What an acyl carrier protein asks of a nanobody

The target is an acyl carrier protein from Nocardia cyriacigeorgica, a small helical protein of the kind that carries growing acyl chains on a cofactor attached to a conserved serine. The site studied here poses a mixed problem. Greasy phenylalanine and leucine side chains sit among several acidic residues, with two arginines close by. A binder has to cover the greasy part without burying charges that have no partner. The binder is a nanobody, and changes to it were tried in turn, each on the best design so far, called the template. Structures and outcomes alike are computed: every verdict on binding is a prediction drawn from a modelled interface, not a measurement.

Target sequence: MRVAQSAPVPAHGRLAGVPEAQRGEIVLDMVRAQAAAVLGHDSGEDIRPDQRFDEIGFDSLGGVEFRNRLSKTTGVQLPSTLLFDHPTPAAVAALVLAKLAPP

Starting nanobody sequence: QVQLAESGGGLVQAGGSLRLSCAASGRGFSTYDMGWFRQAPGKERDFVAGISRGGRMTYYADSVKGRFTITRDNYKNTLYLQMDSLKPEDTAVYYCKGPDHDSGGTRLYPVWGQGTLVTVSS

Predicted starting complex, target first:
């Protein structure tokens, strides 16, 4: 089957029906995919959750691009301090997950 | 334990420049991220700029992008903030932020300096 590659699924749609315990892994995979995209990689599989962005090849411009991509994909507003306060994919995923949680 | 001391603040007219320094003591300067924050009277402490431990990534608040430059010198254990095109709204006490304070493996709070006052007159 041909994969529909032109339209990303919004974060809230990808979490529909997912048990709360499993939502973190999905969000982490989204974060890793966006980091990989900034680095020009095909997938996030080589991006470890505990790797620091500044140690895997990000520069300041890459950090801005990553934040913008992730904000668009998740629908979550992300602060300019994102990668300073949350320097690993796991830390970013935790923030995004918290912002996606129902009030 | 890390201790931080800011210097370089003062009075400057709008459009002017200042360079802040933050001298760090203690071990492992090159192993932690650092940043500058500022607090205007009666306001909360706001992020200004940050820099990764390797110096590769820098981060700026939108209000200072293109005007301020954060750097670090791992040989001198010193963090810098070059502030150009200063505006009256930049008036604040500027604080240097180091690593989280660690007491017996328990994280307590960030290490801060005592601050340096920057006043920008119109």

In the starting model, the binder's framework residues Phe37 and Phe47 and its CDR2 residue Tyr59 cover the target's Phe84. CDR2 supplies most of the rest. Met57 lies against the target's Phe53, Asp54, Phe58 and Asp59, Thr58 hydrogen-bonds to Ser60, and Arg53 pairs with Glu55 while sitting close to the like-charged Arg52. In CDR1, the binder's Asp33 forms a salt bridge with that same Arg52.

The first candidate carried Pro99Gln, in CDR3. Predicted effect on affinity: beneficial, so it became the template. Pro99 had made no lasting contact with the target. Gln99 lay against the target's Phe84 and its side chain hydrogen-bonded to that residue's backbone. Nearby, His101 now rested on Pro87 and Gly104 gained a backbone hydrogen bond to Thr88. A likely reason is that glutamine offers a polar group that proline lacks.

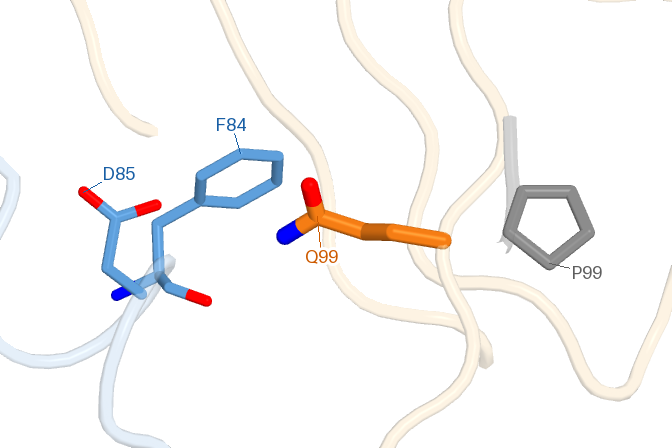
Close-up of Pro99Gln, with the old side chain in gray, the new one in orange and the target's Phe84 and Asp85 in blue. Here and below, any dashes link polar atoms that lie close in one sampled model; the discussion ignores those that don't recur across predictions.

Next came Arg53Trp with Gly54Tyr, neighbors in CDR2. Predicted binding affinity following this pair turned out much lower, and the template stayed. Arg53 had paired with the target's Glu55 and lain along Arg52, while Gly54 only grazed Asp54. With both changed, the model gave no reliable placement of the binder. Losing arginine's positive charge beside acidic residues may be part of the cause, but this candidate cannot separate the two changes.

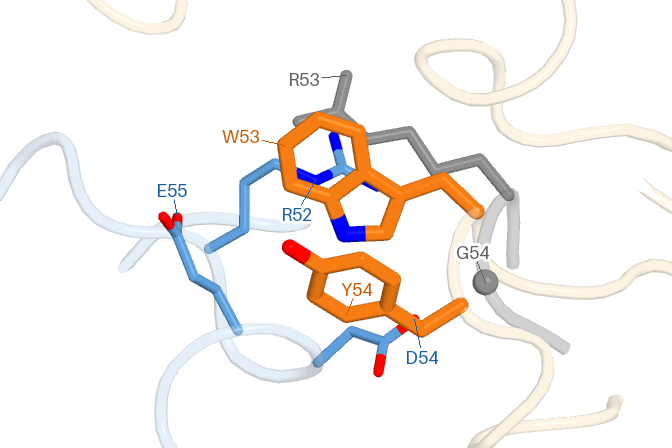
Close-up of Arg53Trp and Gly54Tyr, with the target's Arg52, Asp54 and Glu55.

Another candidate combined Ser52Phe in CDR2 with Gly105Glu in CDR3. Its predicted binding strength seemed lower than the template's, so it was set aside. Ser52 had touched the target's Asp54; Phe52 reached Leu83 and Phe84 as well. Glu105 lost the light contacts of Gly105, though the binder's Lys97 gained a salt bridge with Asp85. Meanwhile Phe47 and Gln99 both lost their hold on Phe84. Perhaps the bulky Phe52 crowded them out.

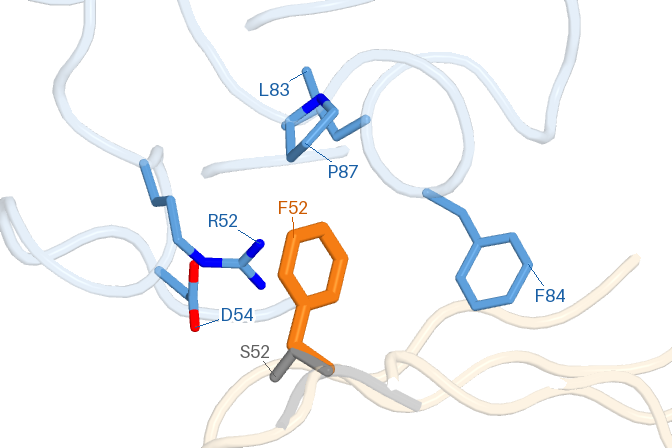
Close-up of Ser52Phe, with the target's Arg52, Asp54, Leu83, Phe84 and Pro87.

The change modeled next was Ser103Gly, in CDR3, and it appeared to leave predicted binding unaffected; the template was kept. Both the serine and the glycine only skimmed the target's Asp50. With so little contact to begin with, removing a small side chain probably had little to disturb.

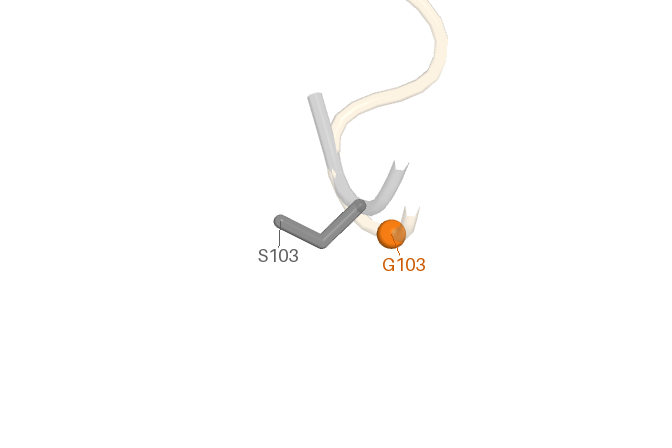
Close-up of Ser103Gly; no target residue is close enough to be drawn.

Gly104Ser and Gly105Ala, also in CDR3, were then tried together. The variant behaved in the predictions as a binder equivalent to the template, which stayed in place. Gly104 gave up its backbone hydrogen bond to the target's Thr88, and position 105 lost its faint contacts with Asp85, Pro87, Thr88 and Ala91. Since the prediction hardly moved, those contacts may count for little here.

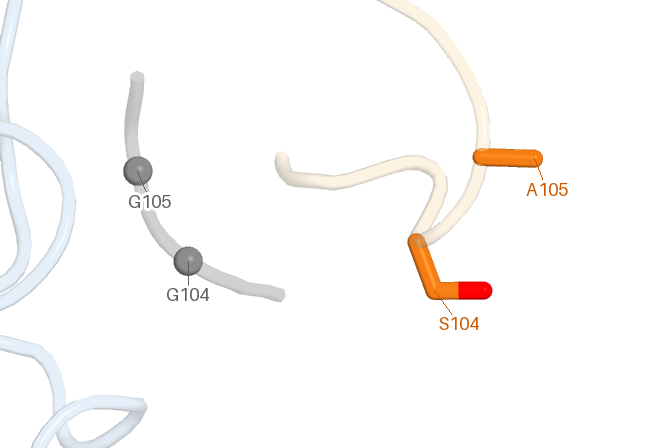
Close-up of Gly105Ala and Gly104Ser, with the old binder laid onto the new pose; no target residue is close enough to be drawn.

Gly50Asp in CDR2 was paired with Gly105Arg in CDR3. Predicted effect on affinity: detrimental, and the template was unchanged. The binder's Asp50 lay against the target's Phe84 where Gly50 had only brushed it, but this put a negative charge near the target's Asp85. The whole pose shifted: Phe47 came off Phe84, Tyr59 came off Leu83, and Gln99 lost its hydrogen bond. Repulsion between the two acids may have contributed, and Arg105 found no lasting partner.

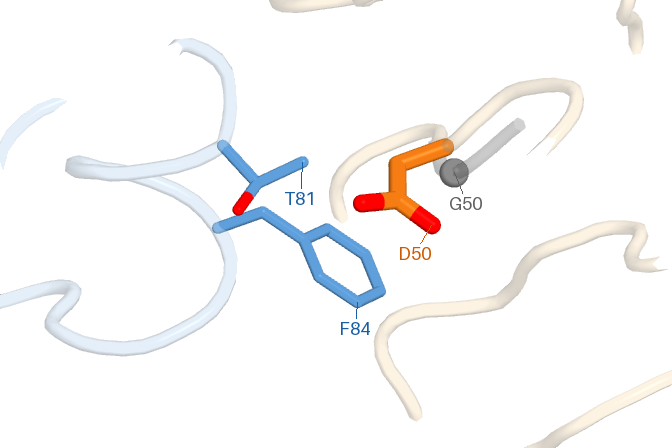
Close-up of Gly50Asp, with the target's Thr81 and Phe84.

The following candidate joined Asp33Trp in CDR1 to Met57Leu in CDR2. Predicted binding affinity turned out far lower, so the template stood. Asp33 had held the target's Arg52 in a salt bridge and also touched Phe84. Met57 had covered Phe53, Asp54, Phe58, Asp59 and Leu83. The altered binder had no reliable modelled placement. Tryptophan has no negative charge to offer Arg52, a plausible reason, though either change could be to blame.

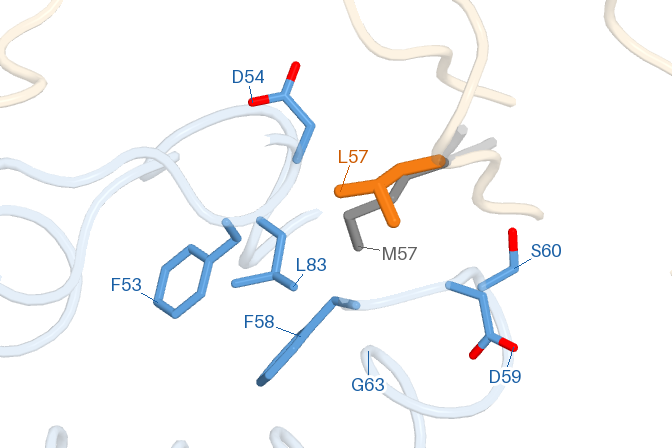
Close-up of Met57Leu, with the target's Phe53, Asp54, Phe58, Asp59, Ser60, Gly63 and Leu83.

Met57Tyr was tested with Thr106Val in CDR3. Predicted binding strength for this variant seemed far lower than for the template, which was retained. Met57 had its broad set of contacts as before, and Thr106 lay on the target's Ala91. Again the model could not settle on a pose. Tyrosine is more rigid than methionine and may not follow the same uneven surface, but the two changes were not separated.

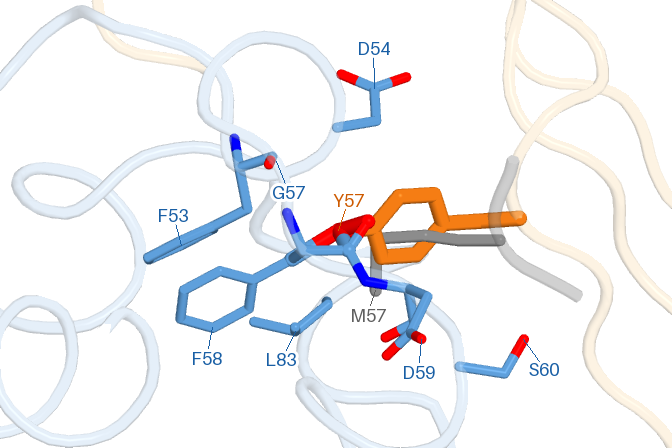
Close-up of Met57Tyr, with the target's Phe53, Asp54, Gly57, Phe58, Asp59, Ser60 and Leu83.

His101Phe and Ser103Ile, both in CDR3, were modeled together, and they appeared to enhance predicted binding; this candidate became the template. His101 had rested on the target's Pro87, and Phe101 covered Asp85 too. Ile103 made no lasting contact. Arg107 gained a salt bridge with Asp85, while Arg53 lost its pairing with Glu55 and Gly104 its bond to Thr88. The larger, greasier ring at 101 may help, but the pair shares the credit.

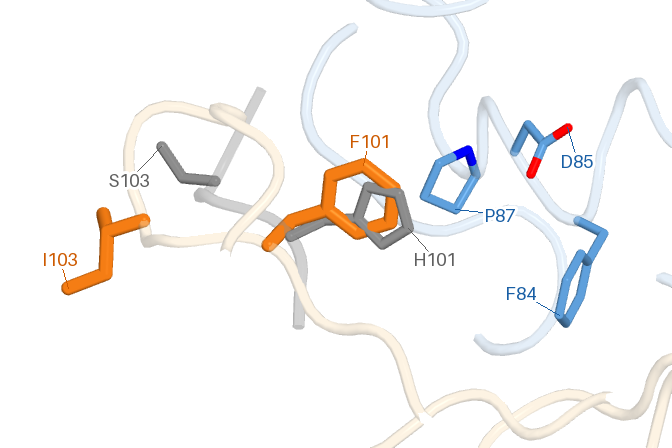
Close-up of His101Phe and Ser103Ile, with the target's Phe84, Asp85 and Pro87.

In CDR2, Gly50Lys was combined with Tyr59Met. The variant behaved in the predictions as a binder equivalent to the template, which was kept. Lys50 lay on the target's Phe84, while Met59 left Leu83 and Phe84 for Ser80 and Thr81. Ser52 gained a hydrogen bond to Asp54 and Arg53 regained Glu55, but Phe47 lost both Thr81 and Phe84. Gains and losses may simply have offset each other.

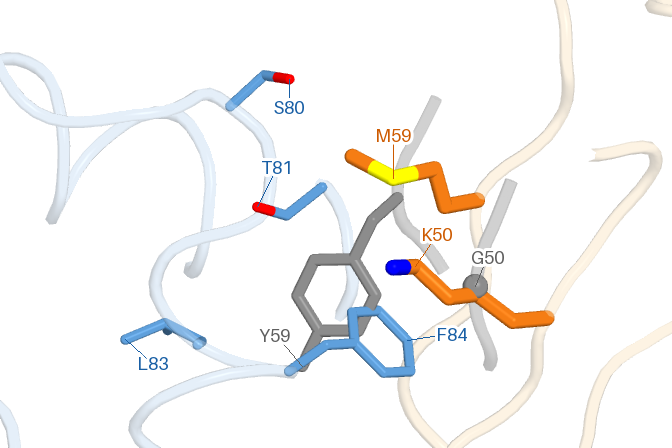
Close-up of Tyr59Met and Gly50Lys, with the target's Ser80, Thr81, Leu83 and Phe84.

Arg53Trp returned, this time alone. Predicted effect on affinity: strongly detrimental, leaving the template as it was. Arg53 had been lying along the target's Arg52; Trp53 only grazed Arg52, Asp54 and Glu55, and Met57 lost Leu83. With no companion change, the fall belongs to this substitution. Tryptophan is large but uncharged, and the likely loss is a positive charge beside Asp54 and Glu55.

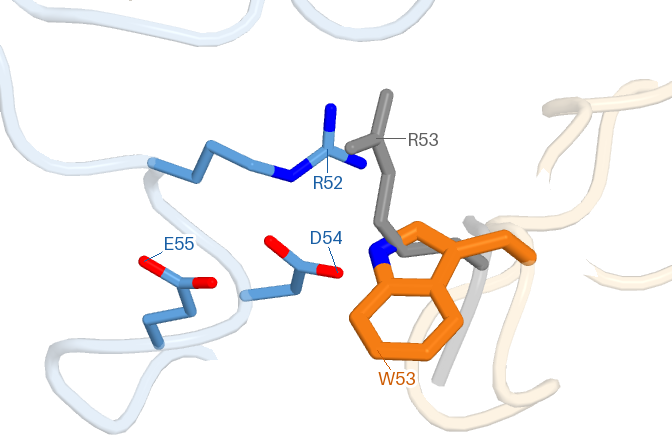
Close-up of Arg53Trp, with the target's Arg52, Asp54 and Glu55.

Thr31Lys in CDR1 was joined by Pro110Glu in CDR3. Predicted binding affinity turned out higher, and the candidate became the template. Neither position had a lasting contact with the target before or after. Phe47 gained Ser80 and Met57 lost Leu83. These contacts do not explain the improvement.

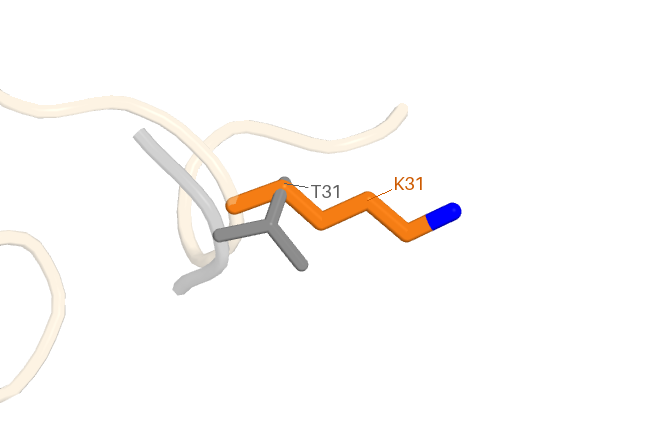
Close-up of Thr31Lys; no target residue is close enough to be drawn.

Ser52Arg and Thr58Leu, both in CDR2, came next. Predicted binding strength seemed far lower than the template's, so the template stayed. Ser52 had sat against the target's Asp54, and Thr58 had hydrogen-bonded to Ser60 through both backbone and side chain. No dependable pose emerged for the new pair. Leucine has no hydroxyl to offer Ser60, which may matter, though Arg52 in the binder could equally be responsible.

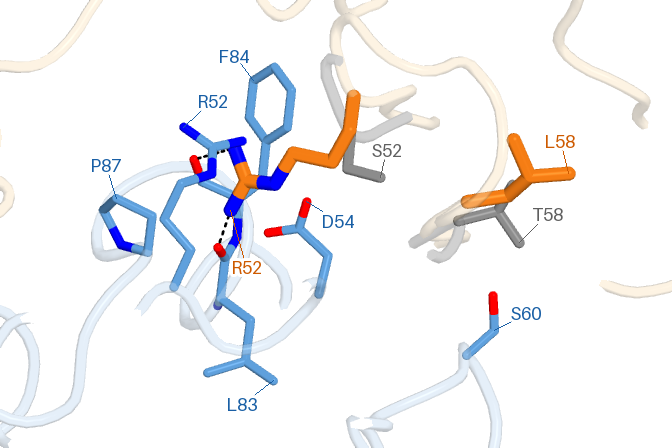
Close-up of Ser52Arg and Thr58Leu, with the target's Arg52, Asp54, Ser60, Leu83, Phe84 and Pro87.

Gly50Ser was paired with Arg53Ser. The modeled pair appeared to impair predicted binding severely, and the template was kept. Ser50 lay on the target's Phe84, but Ser53 barely reached Arg52 and Asp54. Phe47 and Tyr59 both lost Phe84, although Tyr59 picked up Gly63. Serine is shorter than arginine and uncharged, a likely handicap at 53.

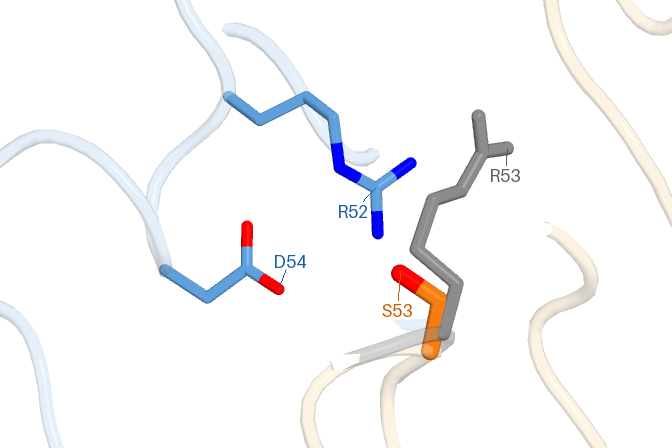
Close-up of Arg53Ser, with the target's Arg52 and Asp54.

Thr58Ser in CDR2 was tried with Asp100Glu in CDR3. The variant behaved in the predictions as an improved binder and became the template. Ser58 kept the backbone hydrogen bond to the target's Ser60 but lost the side-chain one, while position 100 had no lasting contact in either form. Nothing in these contacts accounts for the gain.

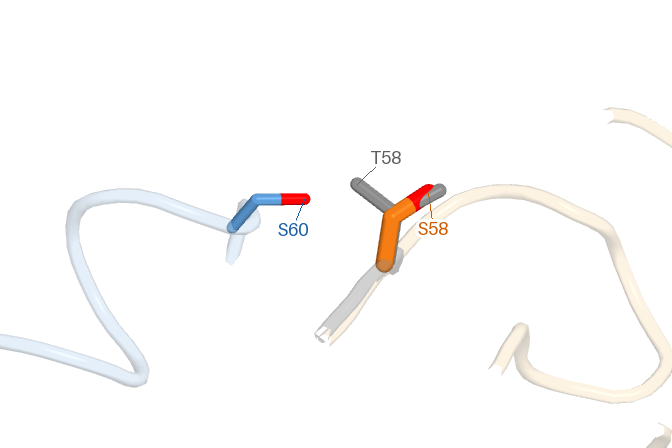
Close-up of Thr58Ser, with the target's Ser60.

Ser52Pro was tested alone. Predicted effect on affinity: detrimental, so the template remained. Pro52 still touched the target's Asp54, as Ser52 had, but Asp33 lost Phe84 and Met57 lost Phe53. Proline restricts the backbone, which may have disturbed the neighboring contacts.

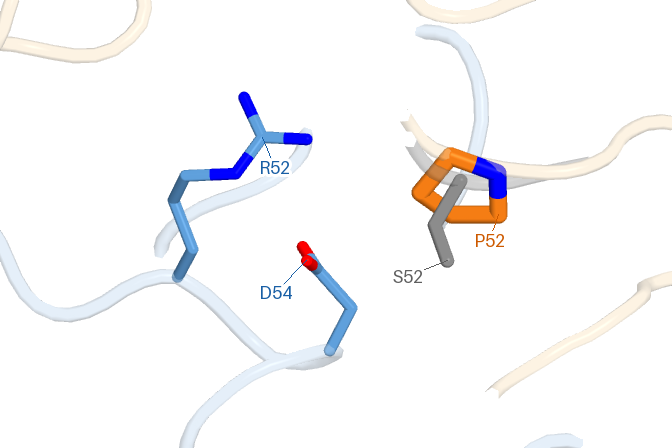
Close-up of Ser52Pro, with the target's Arg52 and Asp54.

Gly54Leu was combined with Tyr59Asp, again in CDR2. Predicted binding affinity turned out lower, and the template was not replaced. Leu54 made no lasting contact. Tyr59 had covered the target's Leu83 and Phe84, whereas Asp59 only brushed them, along with Arg67 and Ser80; Met57 regained Leu83. A small, charged side chain is probably a poor cover for a greasy patch.

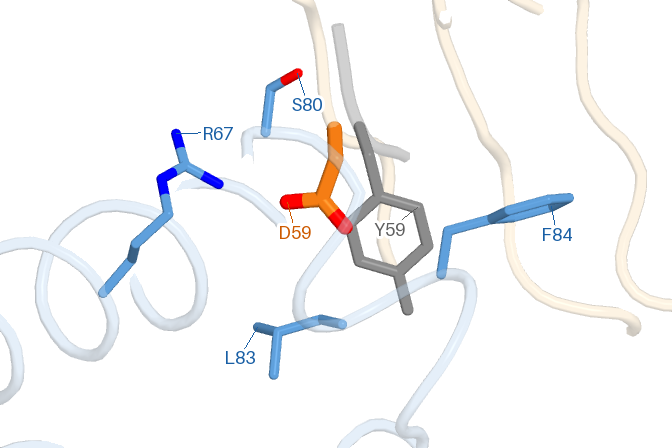
Close-up of Tyr59Asp, with the target's Arg67, Ser80, Leu83 and Phe84.

That leaves the Thr58Ser and Asp100Glu candidate as the overall best. It also carries Pro99Gln, His101Phe, Ser103Ile, Thr31Lys and Pro110Glu, and it is predicted to bind far better than the starting design. In its model, Gln99 holds Phe84 and also hydrogen-bonds to Asp85, Arg107 pairs with Asp85, and Arg53 pairs with Glu55.

Final nanobody sequence: QVQLAESGGGLVQAGGSLRLSCAASGRGFSKYDMGWFRQAPGKERDFVAGISRGGRMSYYADSVKGRFTITRDNYKNTLYLQMDSLKPEDTAVYYCKGQEFDIGGTRLYEVWGQGTLVTVSS

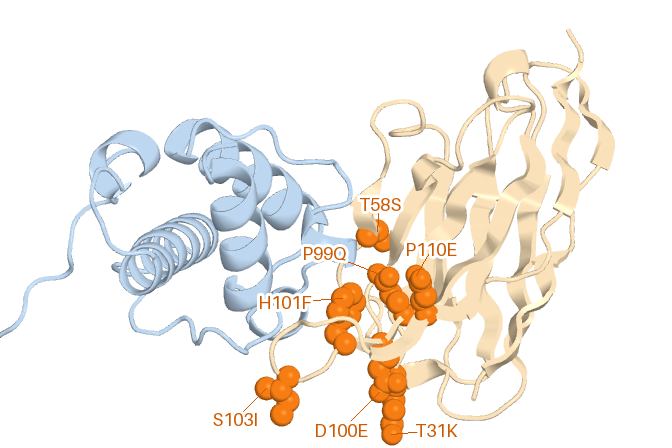
The whole final complex, with the target in pale blue, the binder in pale orange and the side chains that differ from the start as orange spheres.

What do the predictions favor against this target? The clearest demand is at binder position 53: a long, positively charged arginine beside Asp54 and Glu55. Tryptophan alone was predicted to be far worse, and serine fared as badly alongside a second change. Position 52 favors a small, polar serine. Proline alone was predicted to weaken binding, and phenylalanine and arginine did so in pairs.

At 57, keep the methionine that spans Phe53 and Phe58, since leucine and tyrosine both appeared in failed pairs. Asp33 is worth keeping as a partner for the target's Arg52, though its replacement was never tested alone. Position 59 seems to need a side chain that is not acidic: methionine was tolerated in a pair, while aspartate appeared in a weaker one. At 58, serine or threonine keeps a hydrogen bond to Ser60, and leucine is a risk.

In CDR3, glutamine at 99 is the best-supported gain, because it was tested alone. An aromatic ring at 101, facing Asp85 and Pro87, looks promising but shares its credit with Ile103. Near Asp85, added negative charge is best avoided, as the pair containing Gly50Asp suggests. The glycines at 104 and 105 tolerated small replacements, but glutamate and arginine at 105 appeared only in weaker pairs. Finally, the gains that came with changes at 31, 110, 58 and 100 have no clear explanation in the contacts, so they are better treated as leads than as rules.